# Lecture Notes: Designing an Antibody Fv Against an Mrr Domain

## The target and its site

The target is the Mrr domain-containing protein of *Terribacillus saccharophilus*, annotated as a type IV restriction endonuclease. Enzymes of this class cut modified DNA. The sequence used may be only one domain of the protein.

Target sequence: MSGHEFEVYLKALFANKGYLVKATPGSGDFGADLIIEKEEKRIAIQAKRYSQPVGVKAVQEVIAVAAMNYYNCTDAWVVSNNTYTKSAVQMAIRTNVQLMDREDLINMILENKSKVSVTL

The binder is an antibody Fv with two chains, VH and VL, each numbered sequentially from its first residue.

Starting design: VH: QVQLVQSGAEVQKPGASVKVSCKASGYNLIRNLVNWVRQATGQGLEWMGWMLMGYDLTGYAQKFQGRVTLTRNTSISTAYMELTSLRSEDTAVYYCATGAGGGLQALGYFAYWGQGTLVTVSS VL: DIQLTQSPSSLSASVGDSVTITCRASQGIGSYLAWYQQRPGKVPEVLIYAASSLQSGVPSRFSGSGSGTDFTLTISSLQPEDVATYYCQKATLDPPTFGQGTRLEIK

This is the structural model for those sequences.
């Protein structure tokens, strides 16, 4: 599954969870992969499809996007098919960035009672 | 179903130490953050610290820094809280608690609680 | 450190009443606020997370609102089993602190 295919999958997953999913502009000038909304929350998401644990750079990227007035986000998340490095976790804690790893995605899929098997 | 089971009540003298255990079942402890909260009789809830089990990361309340140590044994799904240099004002019920999962922010609120461990510090 | 202040410290109300408890943070915390119920002799239980999201299994008469610094827990149609102390909590890991609590009694 490519990084683009992963983003498409995540859009469907979050829509199924009741979020309004907004595509971001495709070019990487400010780097949020998705914007999702539910109730009073507007969430910037960095989606990382990696073969290695996700590092601190992903956390830094989503913080920058969430701070932009143009997006007006209340929350910042990183979502990955992998785990995170210790330094990424430490930064996420200090900056209140939510990290979702492979197991978090599997659990979210199971809560949806989805028929789709997930190989991430 | 998630269950947190704590060790039994303890009676200690001032200056001693106590170590309370919290064993998780029905829950992947490696991914879990375990919080420790205490409550003196008739008082409110007081957060002491957290440990993120799989990353061996801890955060401590400043009030307890230097006296509290959080550890774990992931092979038996158990978290530990040790409090040293006990004083009579440390008499309280001590709880372990953890989040529901679903990301790091979901771990910041406490969906599952242990039954509590009464620690009594008296001369 | 961010302090949470609850109001009122205690209240007494009748079955069927609607009651409101407030929680103020000394600095903005976005929507990272949880509400807990602790019935006499019981462990605390989460009612609301993320300021307004109802925990599974919690009756719909409980609702939460607010963001930033001002948050509200509302109990509509109060029931006898709602006798408890209610706590707000800053639901972040830097650090997760509690308000001082609000004791609710039924007349």
């Amino acid at each position: 599954m490519s990084g683009h295919e992963f983003e498409v999958y995540l859009k469907a997953l979050f829509a199924n969870k009741g979020y309004l999913v907004k595509a971001t502009p495709g070019s990487g000038d400010f780097g949020a992969d998705l914007i999702i909304e539910k109730e009073e929350k507007r969430i910037a998401i960095q989606a990382k499809r990696y073969s290695q644990p996700v590092g601190v750079k992903a956390v830094q990227e989503v913080i920058a996007v969430a701070a932009m007035n143009y997006y007006n986000c209340t929350d910042a998340w990183v979502v990955s098919n992998n785990t995170y490095t210790k330094s990424a976790v430490q930064m996420a804690i200090r900056t209140n960035v939510q990290l979702m790893d492979r197991e978090d995605l599997i659990n979210m899929i199971l809560e949806n009672k989805s028929k789709v098997s997930v190989t991430l | 179903q998630v269950q947190l089971v704590q060790s039994g009540a303890e009676v200690q003298k001032p200056g001693a130490s106590v170590k309370v255990s919290c064993k998780a079942s029905g829950y992947n402890l490696i991914r879990n953050l375990v919080n420790w909260v205490r409550q003196a009789t008739g008082q409110g809830l007081e957060w002491m610290g957290w440990m993120l089990m799989g990353y061996d990361l801890t955060g401590y309340a400043q009030k307890f820094q230097g006296r509290v140590t959080l550890t774990r044994n992931t092979s038996i799904s158990t978290a530990y809280m040790e409090l040293t240099s006990l004083r009579s004002e440390d008499t309280a019920v001590y709880y372990c608690a953890t989040g529901a999962g679903g990301g790091l922010q979901a771990l910041g609120y406490f969906a599952y609680w242990g039954q509590g461990t009464l620690v009594t510090v008296s001369s | 450190d961010i302090q949470l202040t609850q109001s009122p410290s205690s209240l007494s109300a009748s079955v069927g009443d609607s009651v409101t408890i407030t929680c103020r943070a000394s600095q903005g915390i976005g929507s990272y606020l949880a509400w807990y119920q602790q019935r006499p002799g019981k462990v605390p239980e989460v009612l609301i997370y993320a300021a307004s999201s109802l925990q599974s299994g919690v009756p719909s008469r409980f609702s939460g609102s607010g963001s930033g610094t001002d948050f509200t827990l509302t109990i509509s149609s109060l029931q006898p089993e709602d006798v408890a102390t209610y706590y707000c909590q800053k639901a972040t890991l830097d650090p997760p602190t509690f308000g001082q609590g609000t004791r609710l009694e039924i007349k």

All structures and binding changes here are computed by a model that scores predicted interfaces; none is measured.

The modelled site has a greasy centre and a charged rim. On a target helix, VH Trp50 and VL Leu93 pack on Ile93, while VH Leu57 and Tyr55 cover Lys86 and Val89. VH CDR-H3 runs beside the target strand containing Gln98 and Leu99. VH Arg31 forms salt bridges with target Asp101, Glu103 and Asp104, and VL Tyr32 hydrogen-bonds to target Asp75.

## CDR-H2 and CDR-L2 at the rim

The first mutant combines VH Tyr55→Phe with VL Ser52→Lys. Tyr55 hydrogen-bonds to the backbone of target Tyr84 and packs on Tyr84, Lys86 and Val89; Ser52 has no steady contact. The pair is predicted to be deleterious, so the starting design remains the best. Phe55 keeps the packing but loses the hydrogen bond, while Lys52 gains a salt bridge with target Glu40. The missing hydroxyl probably costs more than the new salt bridge returns, though the two effects are not separated.

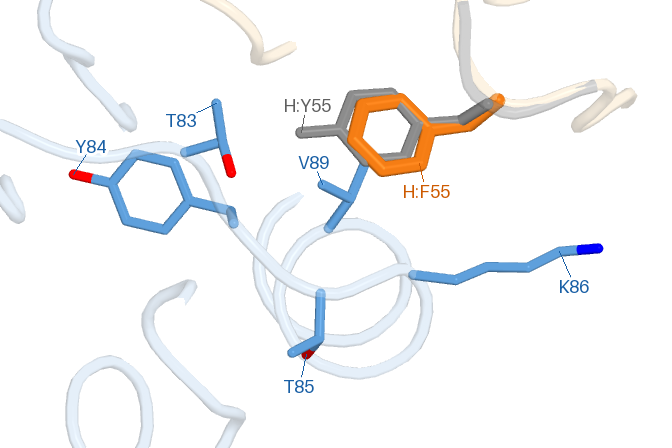
VH Tyr55→Phe near target Tyr84, Lys86 and Val89, with the old side chain in gray, the new one in orange and the target's residues in blue. Dashes in these pictures mark polar contacts in a single prediction; some don't hold up in repeat predictions, and the text doesn't count them.

## CDR-H3 beside the target strand

The next mutant carries VH Ala100→Asp, at a CDR-H3 position with no steady target contact. It is predicted to be neutral, and the best design so far stays unchanged. Asp100 makes no steady contact either, which fits the lack of effect.

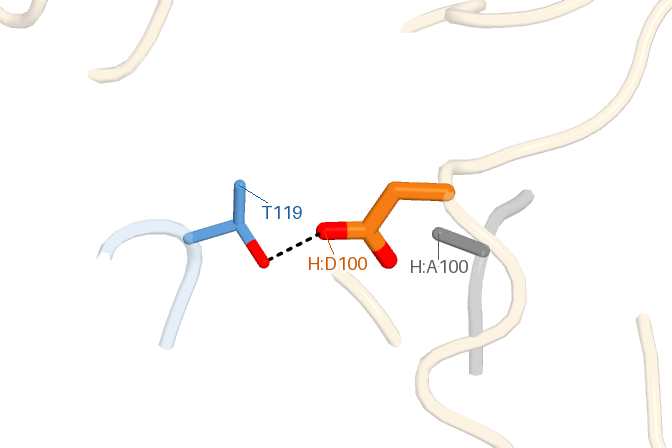
VH Ala100→Asp, with target Thr119 drawn.

Now consider VH Leu57→Gly/Leu104→Val. Leu57 packs on target Lys86, Val89 and Gln90; Leu104 pairs backbone to backbone with target Leu99. The mutant is expected to reduce affinity greatly, and it is set aside. The model finds no dependable docked arrangement, so there are no new contacts to read. Glycine has no side chain to cover the helix, a likely part of the loss, but the share due to Val104 is unknown.

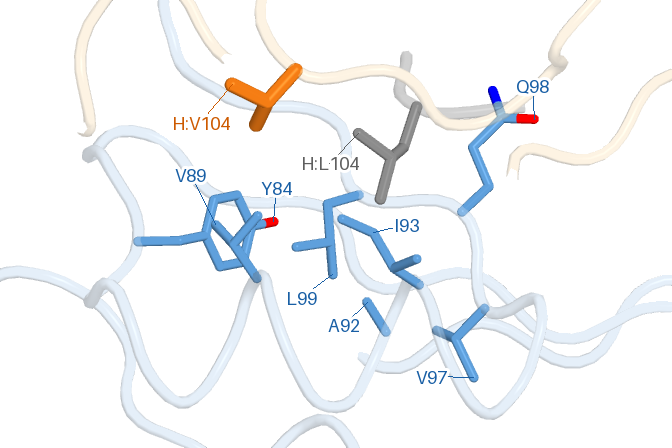
VH Leu104→Val laid onto the earlier design's pose, near target Val89, Ile93 and Leu99.

Two neighbouring glycines change in VH Gly102→Asp/Gly103→Glu. The backbone of Gly102 hydrogen-bonds to target Gln98, and Gly103 lies lightly against Gln98, Leu99, Met100 and Asp104. These replacements are predicted to be strongly deleterious, and the starting design is kept. Again the modelled complex is too uncertain to interpret. Two new negative charges near target Asp101, Glu103 and Asp104 may well cause repulsion.

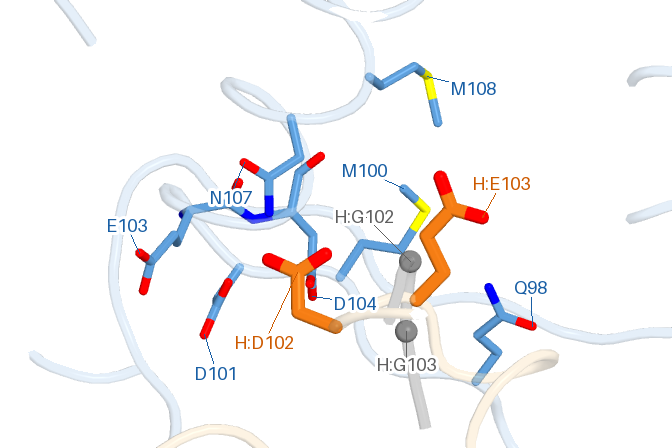
VH Gly102→Asp and Gly103→Glu laid onto the earlier design's pose, near target Gln98, Asp101, Glu103 and Asp104.

VH Tyr55→Asp/Gly102→Ser touches both loops. Tyr55 brings its hydrogen bond to the Tyr84 backbone and its packing on the helix; Gly102 brings its backbone bond to Gln98. A large loss of affinity is expected, and the best design so far is retained. No reliable interface is predicted. Aspartate is small and charged, and so a poor substitute for an aromatic ring, but the contribution of Ser102 cannot be told apart.

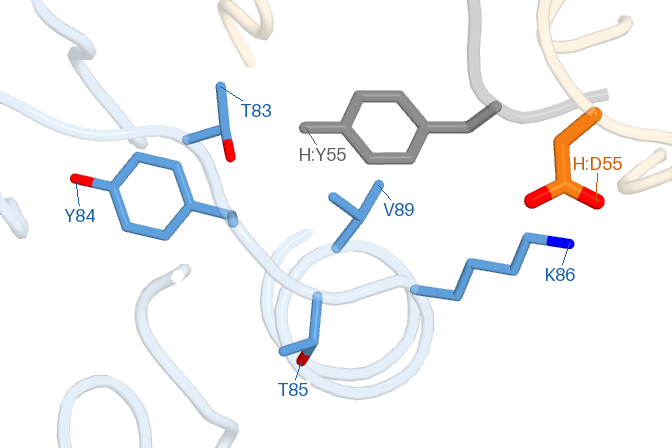
VH Tyr55→Asp near target Tyr84, Lys86 and Val89.

## The aromatic residues of CDR-H2

VH Trp50→Ile is a single replacement, so its effect can be assigned. Trp50 packs on target Ile93. The mutant is predicted to be severely deleterious and is not carried forward. The model cannot place the partners with confidence. Isoleucine is greasy too, so the likely shortfall is tryptophan's larger, aromatic surface.

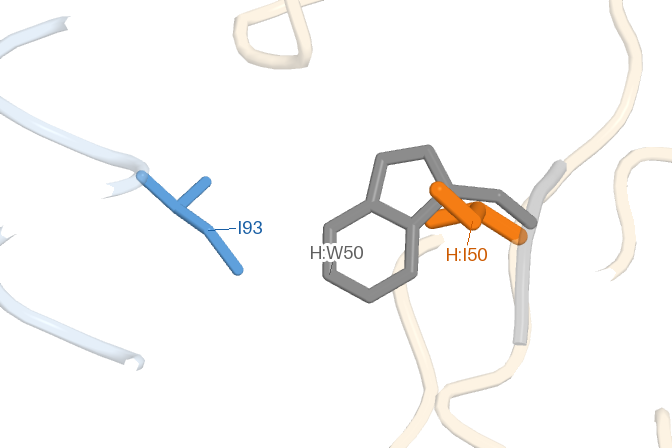
VH Trp50→Ile laid onto the earlier design's pose, near target Ile93.

A four-part mutant joins VH Asn28→His/Tyr55→Arg/Gly103→Asp with VL Asp94→Ile. Tyr55 has the contacts already described. The others make light contact: Asn28 with target Glu103, Gly103 with the strand and Asp104, and VL Asp94 with target Ile93, Arg94 and Asn96. Affinity is expected to fall sharply, so the starting design still leads. With no trustworthy pose, the four effects stay tangled; one plausible problem is Arg55 facing the like charge of target Lys86.

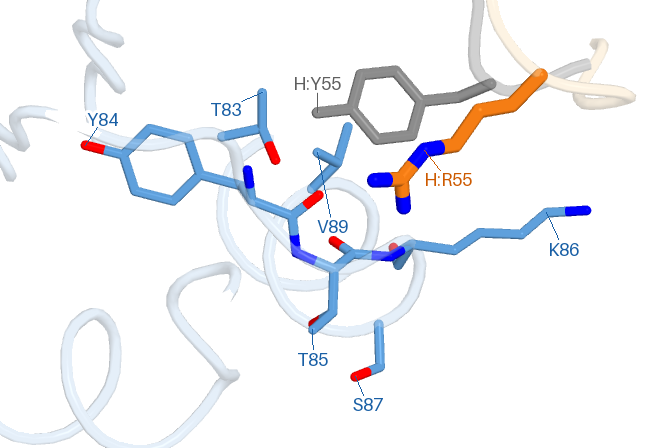
VH Tyr55→Arg laid onto the earlier design's pose, near target Tyr84, Lys86 and Val89.

VH Tyr55→Val tests that position alone, replacing the tyrosine that bonds to the Tyr84 backbone and packs on Tyr84, Lys86 and Val89. It is predicted to be highly deleterious, and the best design is unchanged. The docked pose is lost from the model's confident range. Valine offers neither a ring nor a hydroxyl, which probably explains the drop.

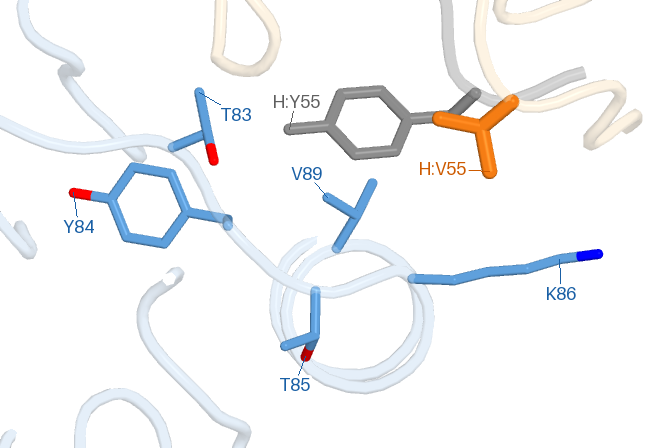
VH Tyr55→Val near target Tyr84, Lys86 and Val89.

Another mutant combines VH Tyr55→Asp/Gly102→Arg/Gly103→Met with VL Tyr32→Val. Besides the VH contacts already met, it removes the VL Tyr32 hydrogen bond to target Asp75. The prediction is heavily deleterious, and the starting design is kept. The model gives no interface worth reading. Valine cannot replace Tyr32's polar contact, but no single replacement can be blamed.

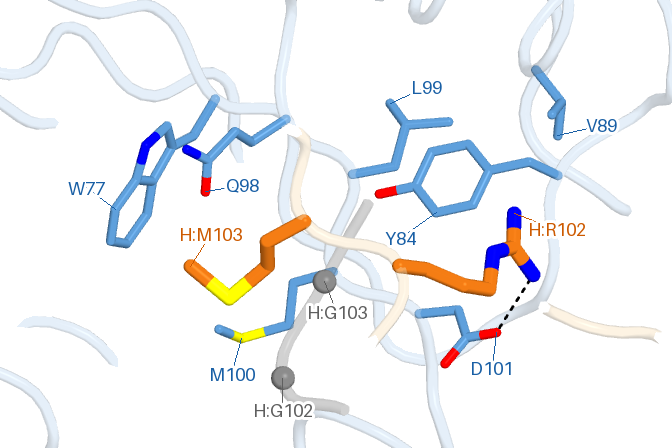
VH Gly102→Arg and Gly103→Met near target Gln98, Leu99, Met100 and Asp101.

## The VL loops at Asp75 and the neighbouring charges

Here VL changes alone, with Tyr32→Arg/Ser52→Asp. Tyr32 hydrogen-bonds to target Asp75, and Ser52 has no steady contact. The mutant is predicted to be beneficial and becomes the best design so far. Arg32 forms a salt bridge with Asp75 and packs on target Asn96. Asp52 forms one with target Lys41, although it sits near the like charge of Glu39. In VH, Leu104 and Gln105 gain backbone hydrogen bonds to Gln98, and Gln105 packs on Val97. Opposite charges at Asp75 are a likely benefit, but the pair is not separated.

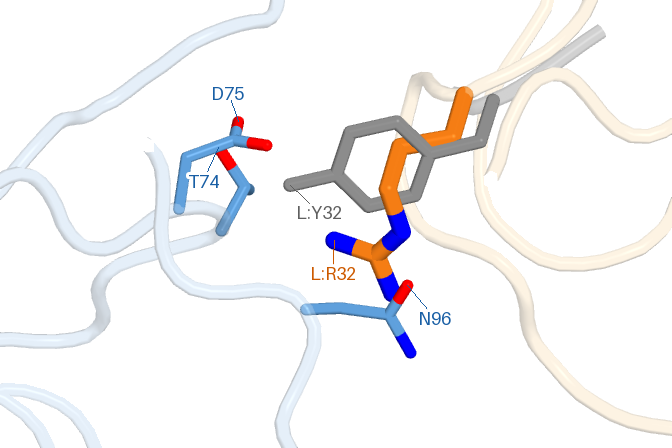
VL Tyr32→Arg near target Thr74, Asp75 and Asn96.

## CDR-H3 and its surroundings

Building on that design, the next mutant has VH Gly54→Leu/Thr58→Ala/Gln105→Pro and VL Asp52→Arg. Gly54 and Thr58 have no steady contacts. Gln105 hydrogen-bonds to the backbone of target Ala92 and Val97, packs on Asn96, Val97 and Gln98, and bonds to Gln98 through its own backbone. Asp52 has the mixed charge contacts just described. The set is expected to enhance affinity and is carried forward whole. Pro105 packs on target Ile93, Val97, Gln98 and Leu99, while Arg52 pairs with Glu40. Some VH hydrogen bonds to Gln98 disappear, and VL Leu93 gains one from its backbone to Asn96. Nonpolar packing and better-matched charge may together outweigh the losses.

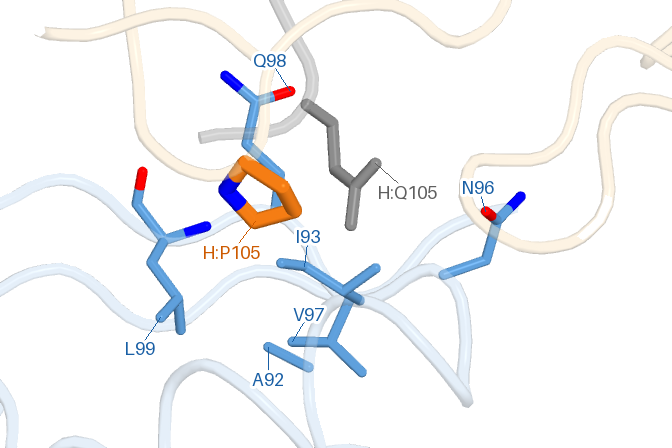
VH Gln105→Pro near target Ile93, Val97, Gln98 and Leu99.

VH Tyr55→Asn/Leu104→Phe follows. Tyr55 still bonds to the Tyr84 backbone and packs on Lys86 and Val89; Leu104 pairs through its backbone with Leu99. The mutant is predicted to be strongly deleterious and is dropped. The model offers no firm docking solution. Asparagine is polar but lacks the aromatic ring, a probable weakness; the effect of Phe104 remains unresolved.

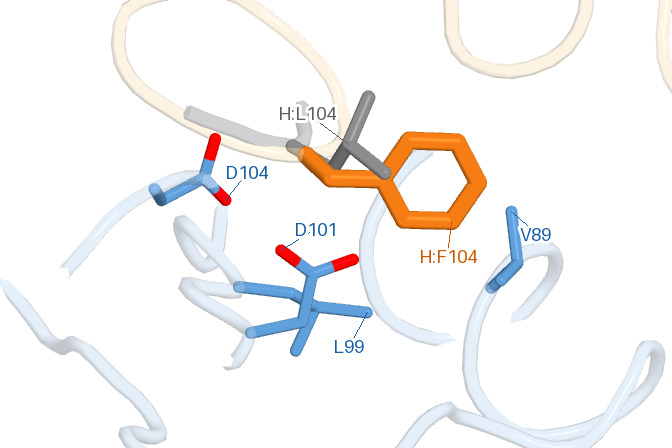
VH Leu104→Phe near target Val89, Leu99, Asp101 and Asp104.

VL Ala91→Ser alters a CDR-L3 residue without steady target contact. It is predicted to be neutral, so the best design so far stands. Ser91 also makes no steady contact. VH Pro105 loses packing on Ile93, Val97 and Gln98, while VH Ala106 gains packing on Gln98; these shifts do not clearly explain the unchanged result.

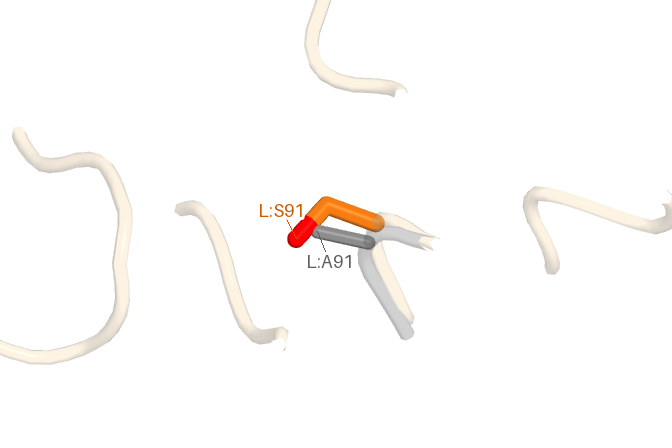
VL Ala91→Ser, with no target residue close enough to be drawn.

VH Ala106→Arg also starts from a residue with no steady contact. This single replacement is predicted to be beneficial and is carried forward. The backbone of Arg106 hydrogen-bonds to Gln98. Trp50 now also packs on target Gln90, and Leu104 on Met100 and Asp104, while Leu104 loses its backbone pairing with Leu99 and Pro105 its packing on Ile93 and Val97. No contact is seen from the arginine side chain itself, so the reason for the gain stays open.

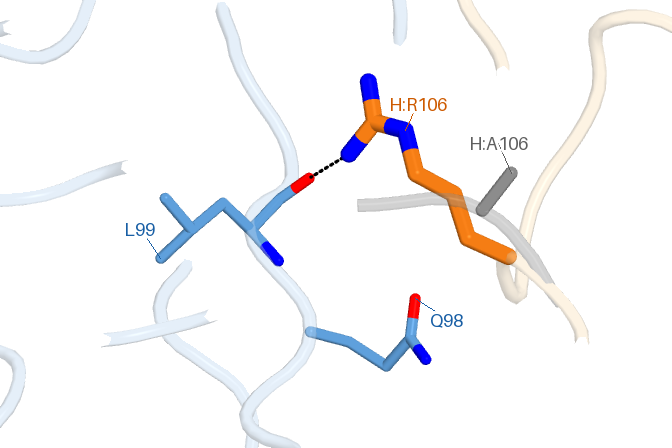
VH Ala106→Arg near target Gln98 and Leu99.

The next mutant joins VH Leu54→Glu/Gly59→Ile/Pro105→Ala with VL Thr92→Ser. Leu54 lies lightly near target Asp101 and Gly59 near Gln90; Pro105 packs on Gln98, and Thr92 on Asn96. A severe loss of affinity is expected, and the previous design is kept. The binder shifts on the target: Ala105 packs on Asp104, Ile59 grazes Arg94, and Glu54 and Ser92 have no steady contact. VH Leu33 loses Ile93 and Trp50 loses Gln90. An acid placed near Asp101 may contribute, but the four effects cannot be divided.

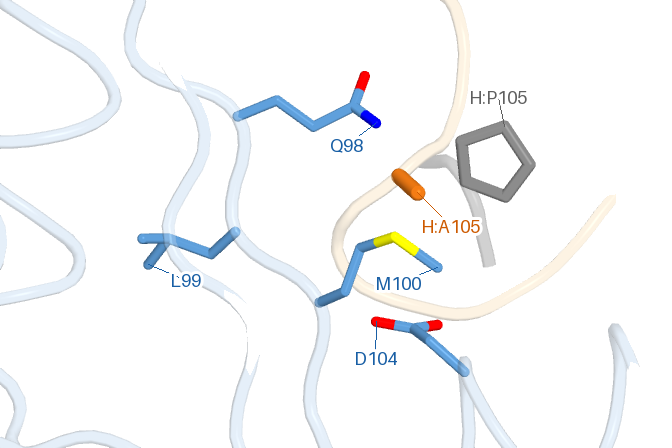
VH Pro105→Ala near target Gln98, Leu99, Met100 and Asp104, with the old binder laid onto the new pose.

The overall best is therefore the Ala106→Arg mutant, which also carries VH Gly54→Leu, Thr58→Ala and Gln105→Pro and VL Tyr32→Arg and Ser52→Arg. It is predicted to be far better than the starting design.

Final design: VH: QVQLVQSGAEVQKPGASVKVSCKASGYNLIRNLVNWVRQATGQGLEWMGWMLMLYDLAGYAQKFQGRVTLTRNTSISTAYMELTSLRSEDTAVYYCATGAGGGLPRLGYFAYWGQGTLVTVSS VL: DIQLTQSPSSLSASVGDSVTITCRASQGIGSRLAWYQQRPGKVPEVLIYAARSLQSGVPSRFSGSGSGTDFTLTISSLQPEDVATYYCQKATLDPPTFGQGTRLEIK

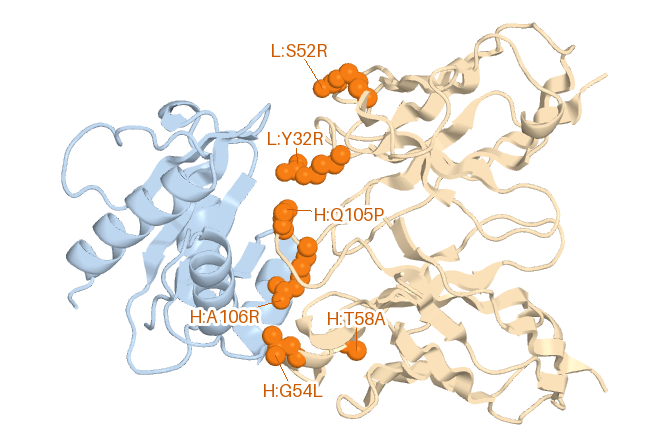
The whole final complex, with the target in pale blue, the binder in pale orange and the side chains that differ from the start as orange spheres.

## What this target wants from a binder

The predictions favor large aromatic side chains in CDR-H2. VH Trp50 should stay on target Ile93, since even isoleucine fails there. VH Tyr55 should keep both its ring and its hydroxyl: valine fails alone, and phenylalanine, aspartate, arginine and asparagine all occur in losing combinations. VH Leu57 appears to be useful nonpolar cover for the helix, though it was tested only alongside Leu104.

At the rim, they favor positive charge facing target acids. VL Arg32 suits Asp75, and VL Arg52 can pair with Glu40, although each arrived with other replacements. VH Arg31 bridges Asp101 and Asp104 in the final model, but was never varied.

In CDR-H3, VH Arg106 is favored on its own evidence, and Pro105 as part of a group. Gly102 and Gly103 are best left alone, as every combination that changes them loses. Be wary of new acids near Asp101, Glu103 and Asp104. VH Ala100 and VL Ala91 seem tolerant, so changes there promise little.